# Side-chain replacements in a nanobody against ribosome-binding factor A

The target is ribosome-binding factor A from Chloroflexota.

Target sequence: MQASRRTERVNVLLRQKLSEIIAQEMKDPRLAHIITIVHVGISRDLRHAKVFTSVLGGPEESNAAVETLNAASGFLRRELTTRVSLKTIPFLSFILDNSIEEGTYILRKITEVGSKDSSEDTSDEQ

Starting nanobody, numbered sequentially along the chain: QVQLVESGGGLVQAGGSLRLSCAASGFTSNGQITWWYRQAPGKEREWVAAIFGSGGLTWYADSVKGRFTISRDNAKNTVYLQMNSLKPEDTAVYYCNVLDFRSDGGRDDYWGQGTQVTVSA

The two are predicted to dock like this:
């Protein structure tokens, strides 16, 4: 359902600040080019936030990055406390967002026209 | 006590190969990013390669792509840097660095003492 204007403003703020923290605290600003925070979905009680993350690369690279981000979630939450003026700082869960990869995958399938595809293409994003 | 021990450095002729090791012990968490850095005389320290988590995500500085390979043996908690087609400009002290994310929300930054790599013309 539609998020409120308040929760949407919080989502945008969290996306911006988490992107900054990742770029600043992961020791190489080029990691911000590999790991992208696509959007944030905060719960109605503002205690939990799903952080939708896109990772440049294939499934193994994406899983490794998300695994590391979730291991770092406590650190990232602590960094948020010094950078935002929210009454409640949410706990973070990093989730792979593959909408960018879905677009790339679809384009590669189109490019492969002329070869048989065993219909292994399934999309869970819809 | 966390300890990082680099090994595998030495003298090698141009075109040769070396494998560096970074053995880690004493970690209290599972969230880690391991970096290899190097520093040549009179230059600033520069990153070379990185490996995330269980080893699924790796990436490299442009100057070493295609020649160096970073890998991880999770059972031994050891990260390797395989260096092939070595050039005199690869001469440097190579450092292992681990960025470790603790469950209490802290972050620790550990450095090894370095291992010398010398590539003769």
């Amino acid at each position: 359902m539609q998020a409120s204007r308040r929760t949407e403003r919080v989502n945008v703020l969290l996306r911006q600040k988490l992107s900054e923290i990742i770029a600043q605290e992961m020791k190489d600003p080029r990691l911000a080019h590999i790991i992208t925070i696509v959007h944030v979905g905060i719960s109605r009680d503002l205690r939990h936030a799903k952080v939708f993350t896109s990772v440049l690369g294939g499934p193994e690279e994406s899983n490794a990055a998300v695994e590391t981000l979730n291991a770092a979630s406590g650190f990232l939450r602590r960094e948020l406390t010094t950078r935002v003026s929210l009454k409640t700082i949410p706990f973070l869960s990093f989730i792979l967002d593959n909408s960018i990869e879905e677009g790339t995958y679809i384009l590669r399938k189109i490019t492969e026209v002329g070869s048989k595809d065993s219909s292994e293409d399934t999309s869970d994003e819809q | 006590q966390v300890q990082l021990v680099e090994s595998g450095g030495g003298l090698v002729q141009a075109g040769g190969s070396l494998r560096l090791s970074c053995a880690a012990s004493g970690f209290t968490s599972n969230g880690q990013i391991t970096w290899w850095y190097r520093q040549a005389p009179g230059k600033e320290r520069e990153w070379v390669a990185a490996i995330f988590g269980s080893g699924g995500l790796t990436w490299y500085a442009d100057s070493v792509k295609g020649r160096f390979t970073i890998s991880r043996d999770n059972a031994k908690n050891t990260v390797y840097l395989q260096m092939n087609s070595l050039k005199p400009e690869d001469t440097a002290v190579y450092y292992c660095n681990v960025l470790d994310f603790r469950s209490d929300g802290g972050r620790d930054d550990y450095w090894g003492q370095g291992t010398q790599v010398t590539v003769s013309a």

All structures and binding changes here are computed predictions, and none has been confirmed by measurement.

Candidate 1. F52E+L99R is predicted to compromise binding severely, and yields no reliable pose. In the starting design, CDR2's F52 rests against target L31, I35 and T68, while CDR3's L99 lies against target M26 and K27. Both replacements put charge into nonpolar contacts, and the arginine may also be repelled by K27.

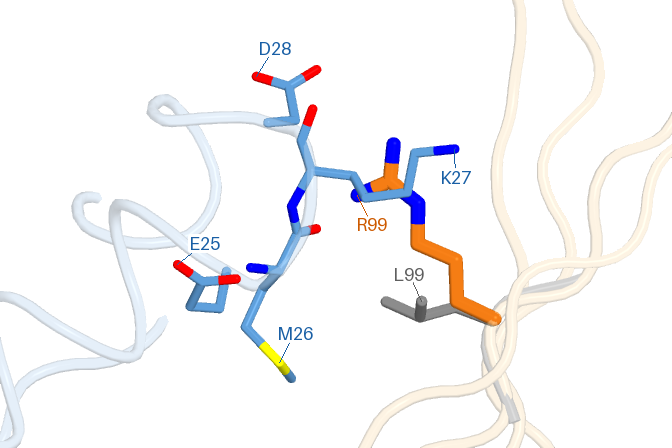
L99R near target E25, M26, K27 and D28, overlaid on the earlier pose, with the old side chain gray, the new one orange and target residues blue. Each close-up shows one of several predicted models, with close polar atoms joined by dashes; the text follows the consensus of the predictions, so the two can differ.

Candidate 2. Modelling places G31D+G106D far below the running best, without a dependable pose. CDR1's G31 only grazes target A71, and CDR3's G106 grazes target F75 and R78. Such light contacts explain little, though aspartate may crowd the interface or restrict a loop that needs glycine's flexibility.

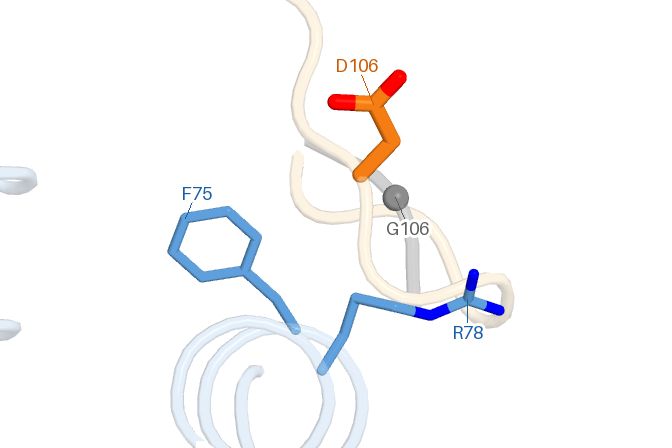
G106D beside target F75 and R78.

Candidate 3. The prediction for W59Y+F101I is that it hurts binding badly, leaving the pose uncertain. CDR2's W59 covers target L31 and I34, and CDR3's F101 meets target M26, A72 and F75. Isoleucine stays hydrophobic but may not substitute for a flat ring, although either replacement could be responsible.

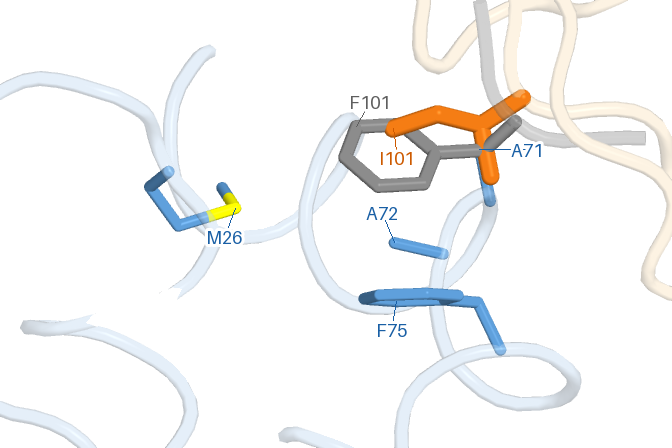
F101I overlaid on the earlier pose, near target M26, A72 and F75.

Candidate 4. With L57Y+W59L, the binder is expected to hold the target more firmly. In CDR2, L57 reaches only target E61, whereas Y57 spreads across target I34, V55, E61 and A65 and hydrogen-bonds to the backbone of target L56. The smaller L59 keeps target I34 but gives up L31, and binder S54 loses its hydrogen bond to target E67. Tyrosine's broad ring and polar tip plausibly outweigh these losses, though neither replacement is tested alone. Both carry forward in the new running best.

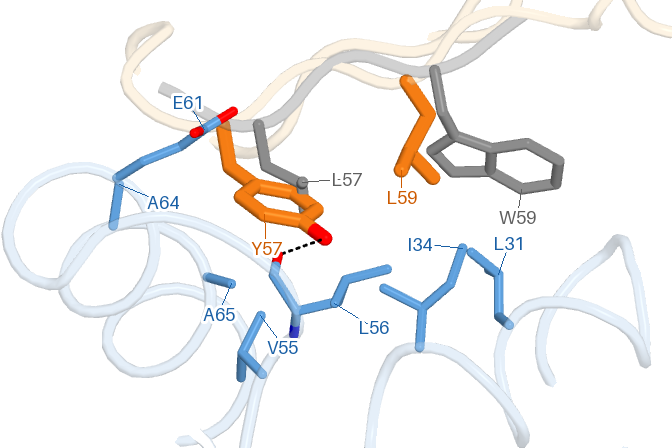
L57Y+W59L among target L31, I34, V55, L56, E61 and A65.

Candidate 5. In the model, F52Q+L99D appears to weaken binding sharply, and no credible pose emerges. Binder F52 now sits against target I35, A65 and T68, a largely nonpolar surface that probably suits glutamine poorly. Binder L99 touches target K27, and an aspartate that might pair with that lysine does not rescue the combination.

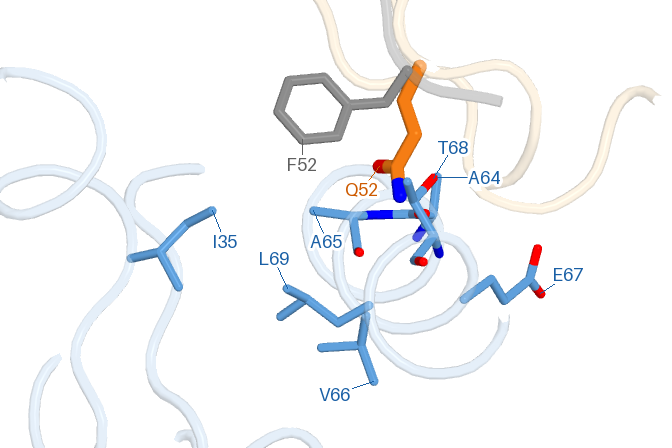
F52Q overlaid on the earlier pose, near target I35, A65 and T68.

Candidate 6. Predicted binding for S54I+G106A is about level with the running best, which stays unchanged. CDR2 position 54 has no lasting target contact with either side chain, and A106 skims target F75 and R78 as glycine does. Elsewhere, binder D104 gains a backbone hydrogen bond to target R78, while binder I33 loses target M26. Position 106 seems to have room for a methyl group.

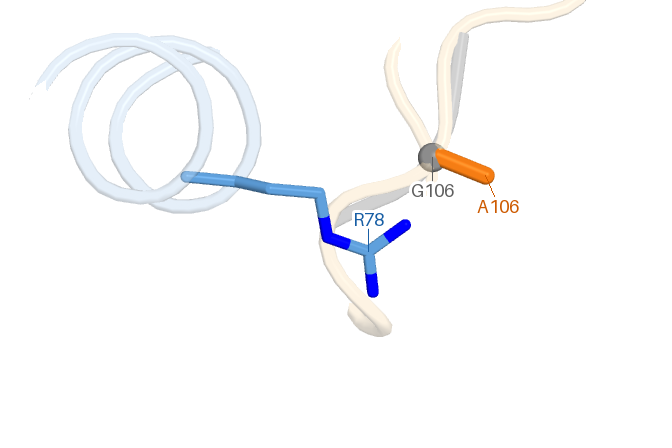
G106A beside target R78.

Candidate 7. The forecast for N30L+L99V is little change in binding, so neither replacement is kept. CDR1's N30 brushes target T68 and A71, and leucine makes no persistent contact there. Valine at binder position 99 retains only a light touch on target K27. Close packing here therefore seems dispensable, at least with an uncharged side chain.

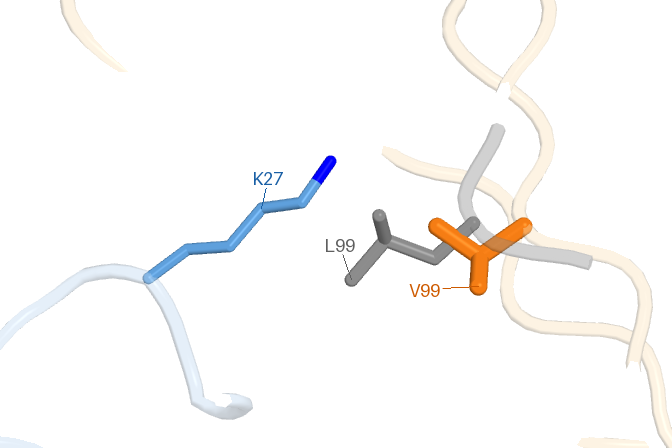
L99V beside target K27.

Candidate 8. With G56S+R107H, the modelled binder holds the target far less firmly and has no well-defined pose. CDR2's G56 lies lightly against target E61 and A64. CDR3's R107 forms a salt bridge with target E25, hydrogen-bonds to its backbone and leans on target F75. Histidine, shorter and mostly uncharged, probably cannot do all this, and serine may add crowding.

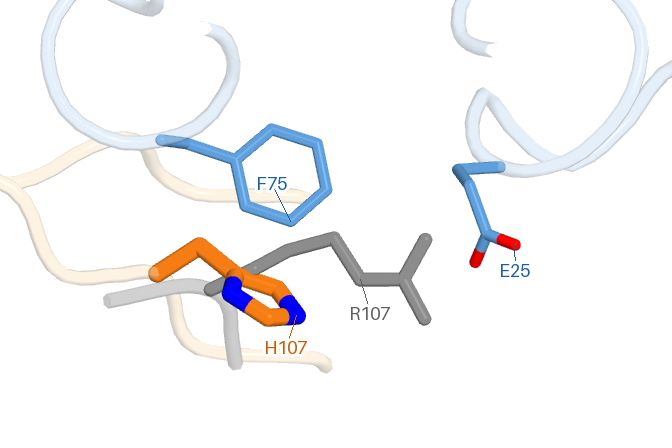
R107H near target E25 and F75.

Candidate 9. Y57D+D109I is predicted to impair binding greatly, with no trustworthy pose. Aspartate removes the ring that binder Y57 lays over target I34, V55 and A65, and brings negative charge near target E61. Isoleucine cannot make the salt bridge between CDR3's D109 and target K27. Either loss could be costly.

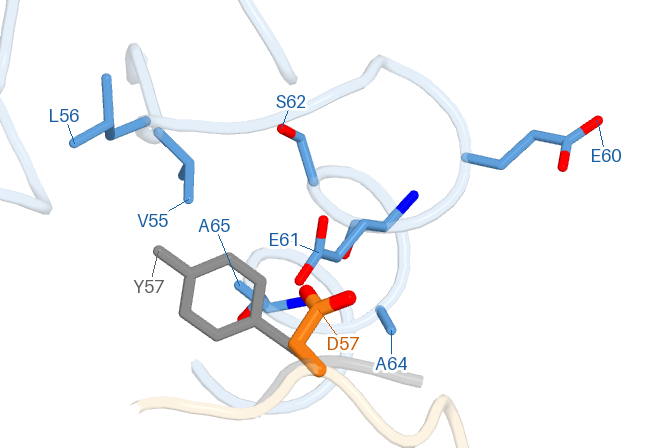
Y57D overlaid on the earlier pose, near target V55, L56, E61 and A65.

Candidate 10. Modelling puts W35Y+Y57R below the running best. CDR1's W35 rests on target K27, D28 and L31, and tyrosine trades that packing for a hydrogen bond to the backbone of target M26. Binder R57 retains the backbone bond to target L56 and contact with E61, but loses I34, V55 and A65. Hydrogen bonds apparently fail to make up for the lost packing.

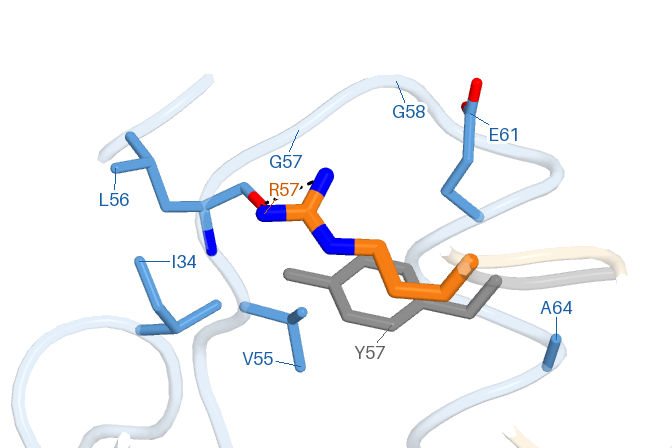
Y57R near target I34, V55, L56 and E61.

Candidate 11. The computed verdict on I33W+G56V is much poorer binding, with the pose unresolved. CDR1's I33 fits against target M26 and T68, and binder G56 sits just off the helix bearing target E61 and A64. Both replacements add bulk where there may be little room.

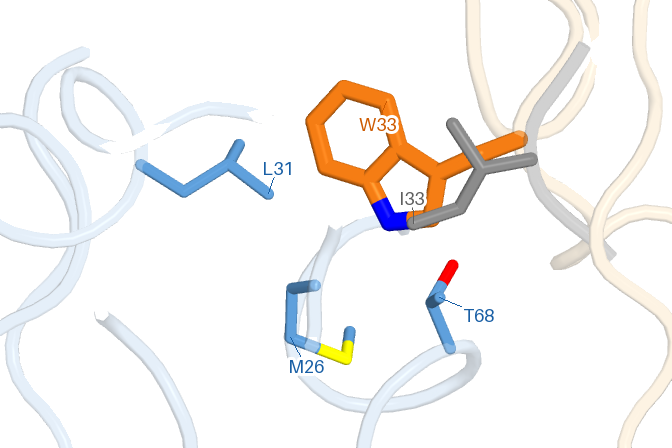
I33W near target M26, L31 and T68.

Candidate 12. With L59F+R107E, the binder's predicted hold is far weaker, and no convincing pose is found. Binder L59 contacts target I34, and since tryptophan is accommodated there in the starting design, size alone is an unconvincing explanation. The charge reversal at 107 is the likelier cause, turning a salt bridge with target E25 into repulsion.

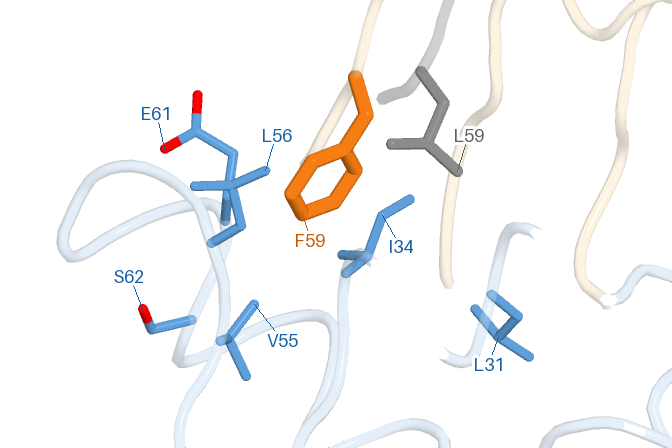
L59F near target L31, I34 and V55.

Candidate 13. In the model, S54I+F101Y appears to boost binding. Binder Y101 keeps the ring against target A72 and F75, loses M26, and gains a hydrogen bond to target E25. Binder I54 still has no stable contact. Framework W47 picks up target L31, while binder I33 loses target M26, binder W35 loses target D28, and binder R107 loses its bond to the E25 backbone. Because S54I also features in the neutral candidate 6, the new hydroxyl is the likelier source of the gain. Both replacements join the running best.

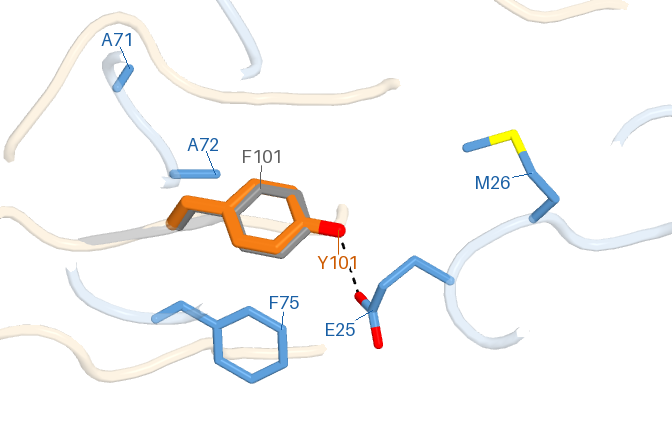
F101Y among target E25, M26, A72 and F75.

Candidate 14. Predicted binding for F52N+R107W falls far below the running best, and the pose is indeterminate. Binder F52 now contacts target M26 and T68, which a small polar asparagine is unlikely to cover. Tryptophan at 107 might lie against target F75, but has no charge to offer target E25.

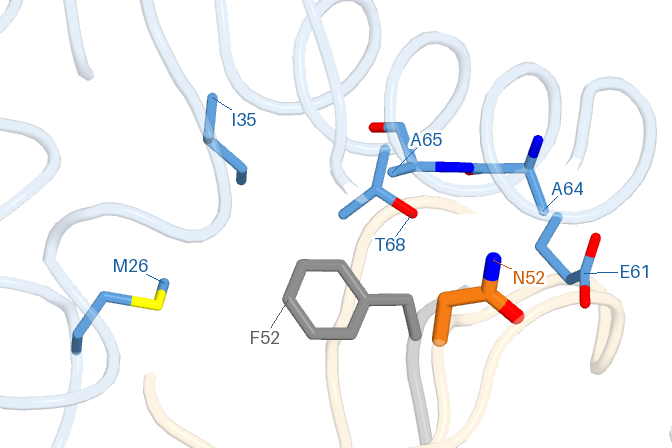
F52N overlaid on the earlier pose, near target M26, I35 and T68.

Candidate 15. The prediction for G31L+W35M is a large loss of binding, with no settled pose. Leucine adds bulk where binder G31 just reaches target A71. Methionine is hydrophobic but lacks the wide face that binder W35 presents to target K27 and L31. Together with candidate 10, this suggests that tryptophan's shape matters.

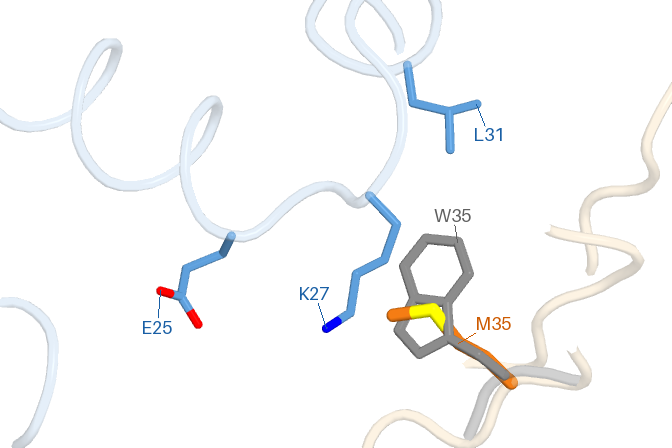
W35M overlaid on the earlier pose, near target E25, K27 and L31.

Candidate 16. With F52Y+R107L, the binder is expected to hold the target much less firmly. The pose moves, and binder Y52 leaves target M26 and T68 to touch A64 and hydrogen-bond to D28. Binder L107 meets target K27 and F75, without the E25 salt bridge. Binder W35 exchanges target K27 and L31 for D28, framework Y37 loses K27, and binder Y101 gains target M26. The new contacts seem to reflect a displaced binder rather than a better fit.

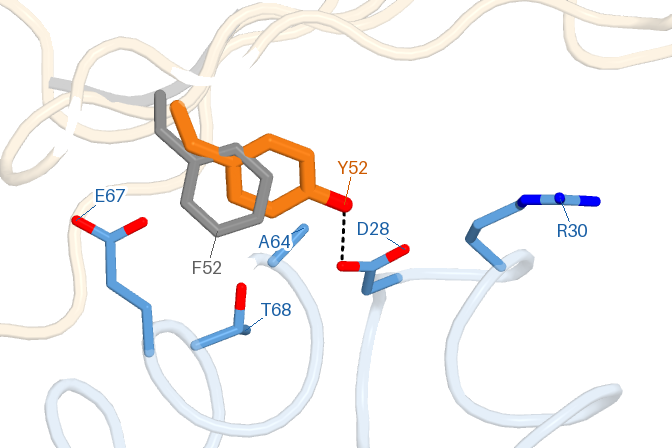
F52Y with the old binder overlaid on the new pose, near target D28, A64 and T68.

Candidate 17. Y57A+Y101L is predicted to undermine binding severely, leaving no reliable pose. Alanine cannot span binder Y57's patch, from target I34 to A65, or bond to the backbone of target L56. Leucine at 101 removes both the ring beside target F75 and the hydroxyl that reaches target E25. The combination strips away two probable anchors.

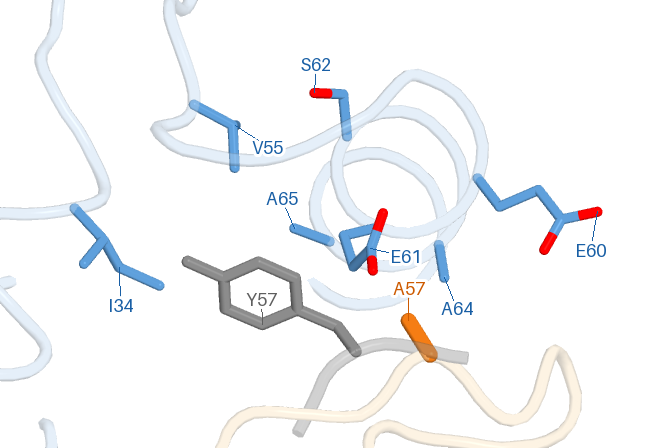
Y57A near target I34, V55, E61 and A65.

Candidate 18. Modelling places G55S+G56L far below the running best. Both CDR2 glycines skim target A64, and G56 also skims target E61. In a shifted pose, binder S55 hydrogen-bonds to target E67 while binder L56 finds no lasting partner. Binder W35 again swaps target K27 and L31 for D28, and binder Y37 loses K27, although binder W47 gains target R30 and binder F52 gains target L31. This turn may need glycine to sit close to the target helix.

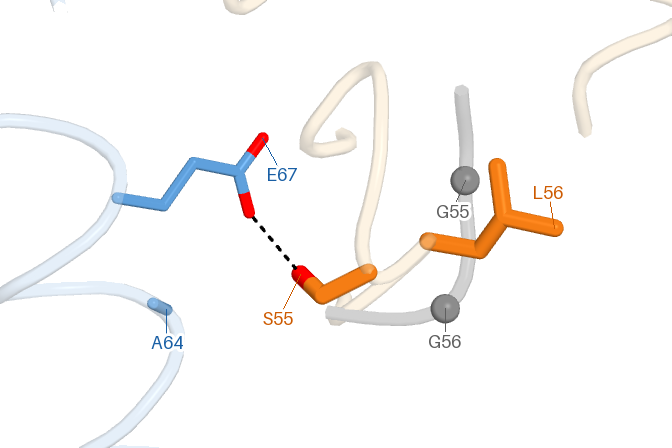
G55S+G56L with the old binder overlaid on the new pose, near target A64 and E67.

The overall best is candidate 13, carrying S54I+L57Y+W59L+F101Y. It is predicted to bind far better than the starting design, with moderate confidence in its modelled interface.

Final sequence: QVQLVESGGGLVQAGGSLRLSCAASGFTSNGQITWWYRQAPGKEREWVAAIFGIGGYTLYADSVKGRFTISRDNAKNTVYLQMNSLKPEDTAVYYCNVLDYRSDGGRDDYWGQGTQVTVSA

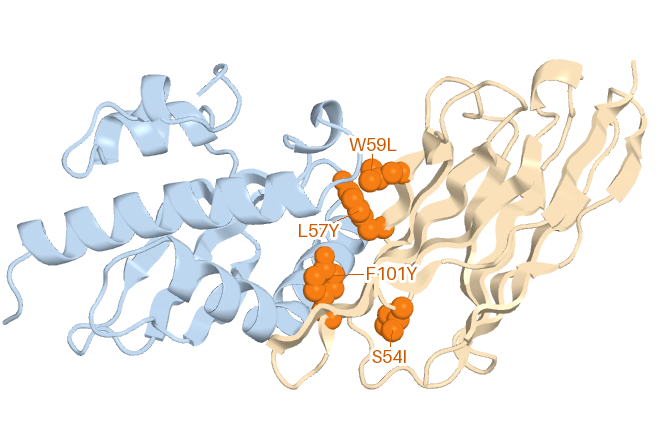
The final complex, with the target pale blue, the binder pale orange and side chains that differ from the start as orange spheres.

For this target, the predictions favor broad aromatic contacts supported by well-placed polar groups. Tyrosine at binder position 57 covers target I34, V55, E61 and A65 while bonding to the L56 backbone, with leucine at 59 alongside. Tyrosine at 101 lies against target A72 and F75 and bonds to E25. The binder's W35 suits target K27 and L31, and its F52 and I33 suit the surface around target T68. Binder R107 and D109 supply complementary charges to target E25 and K27.

The predictions disfavor removing those rings or salt bridges, making position 52 more polar, charging position 99, or enlarging I33 and the glycines at 31, 55 and 56. Binder positions 30 and 54 look more tolerant, as do valine at 99 and alanine at 106. Because every candidate pairs two replacements, these preferences for individual positions remain inferences.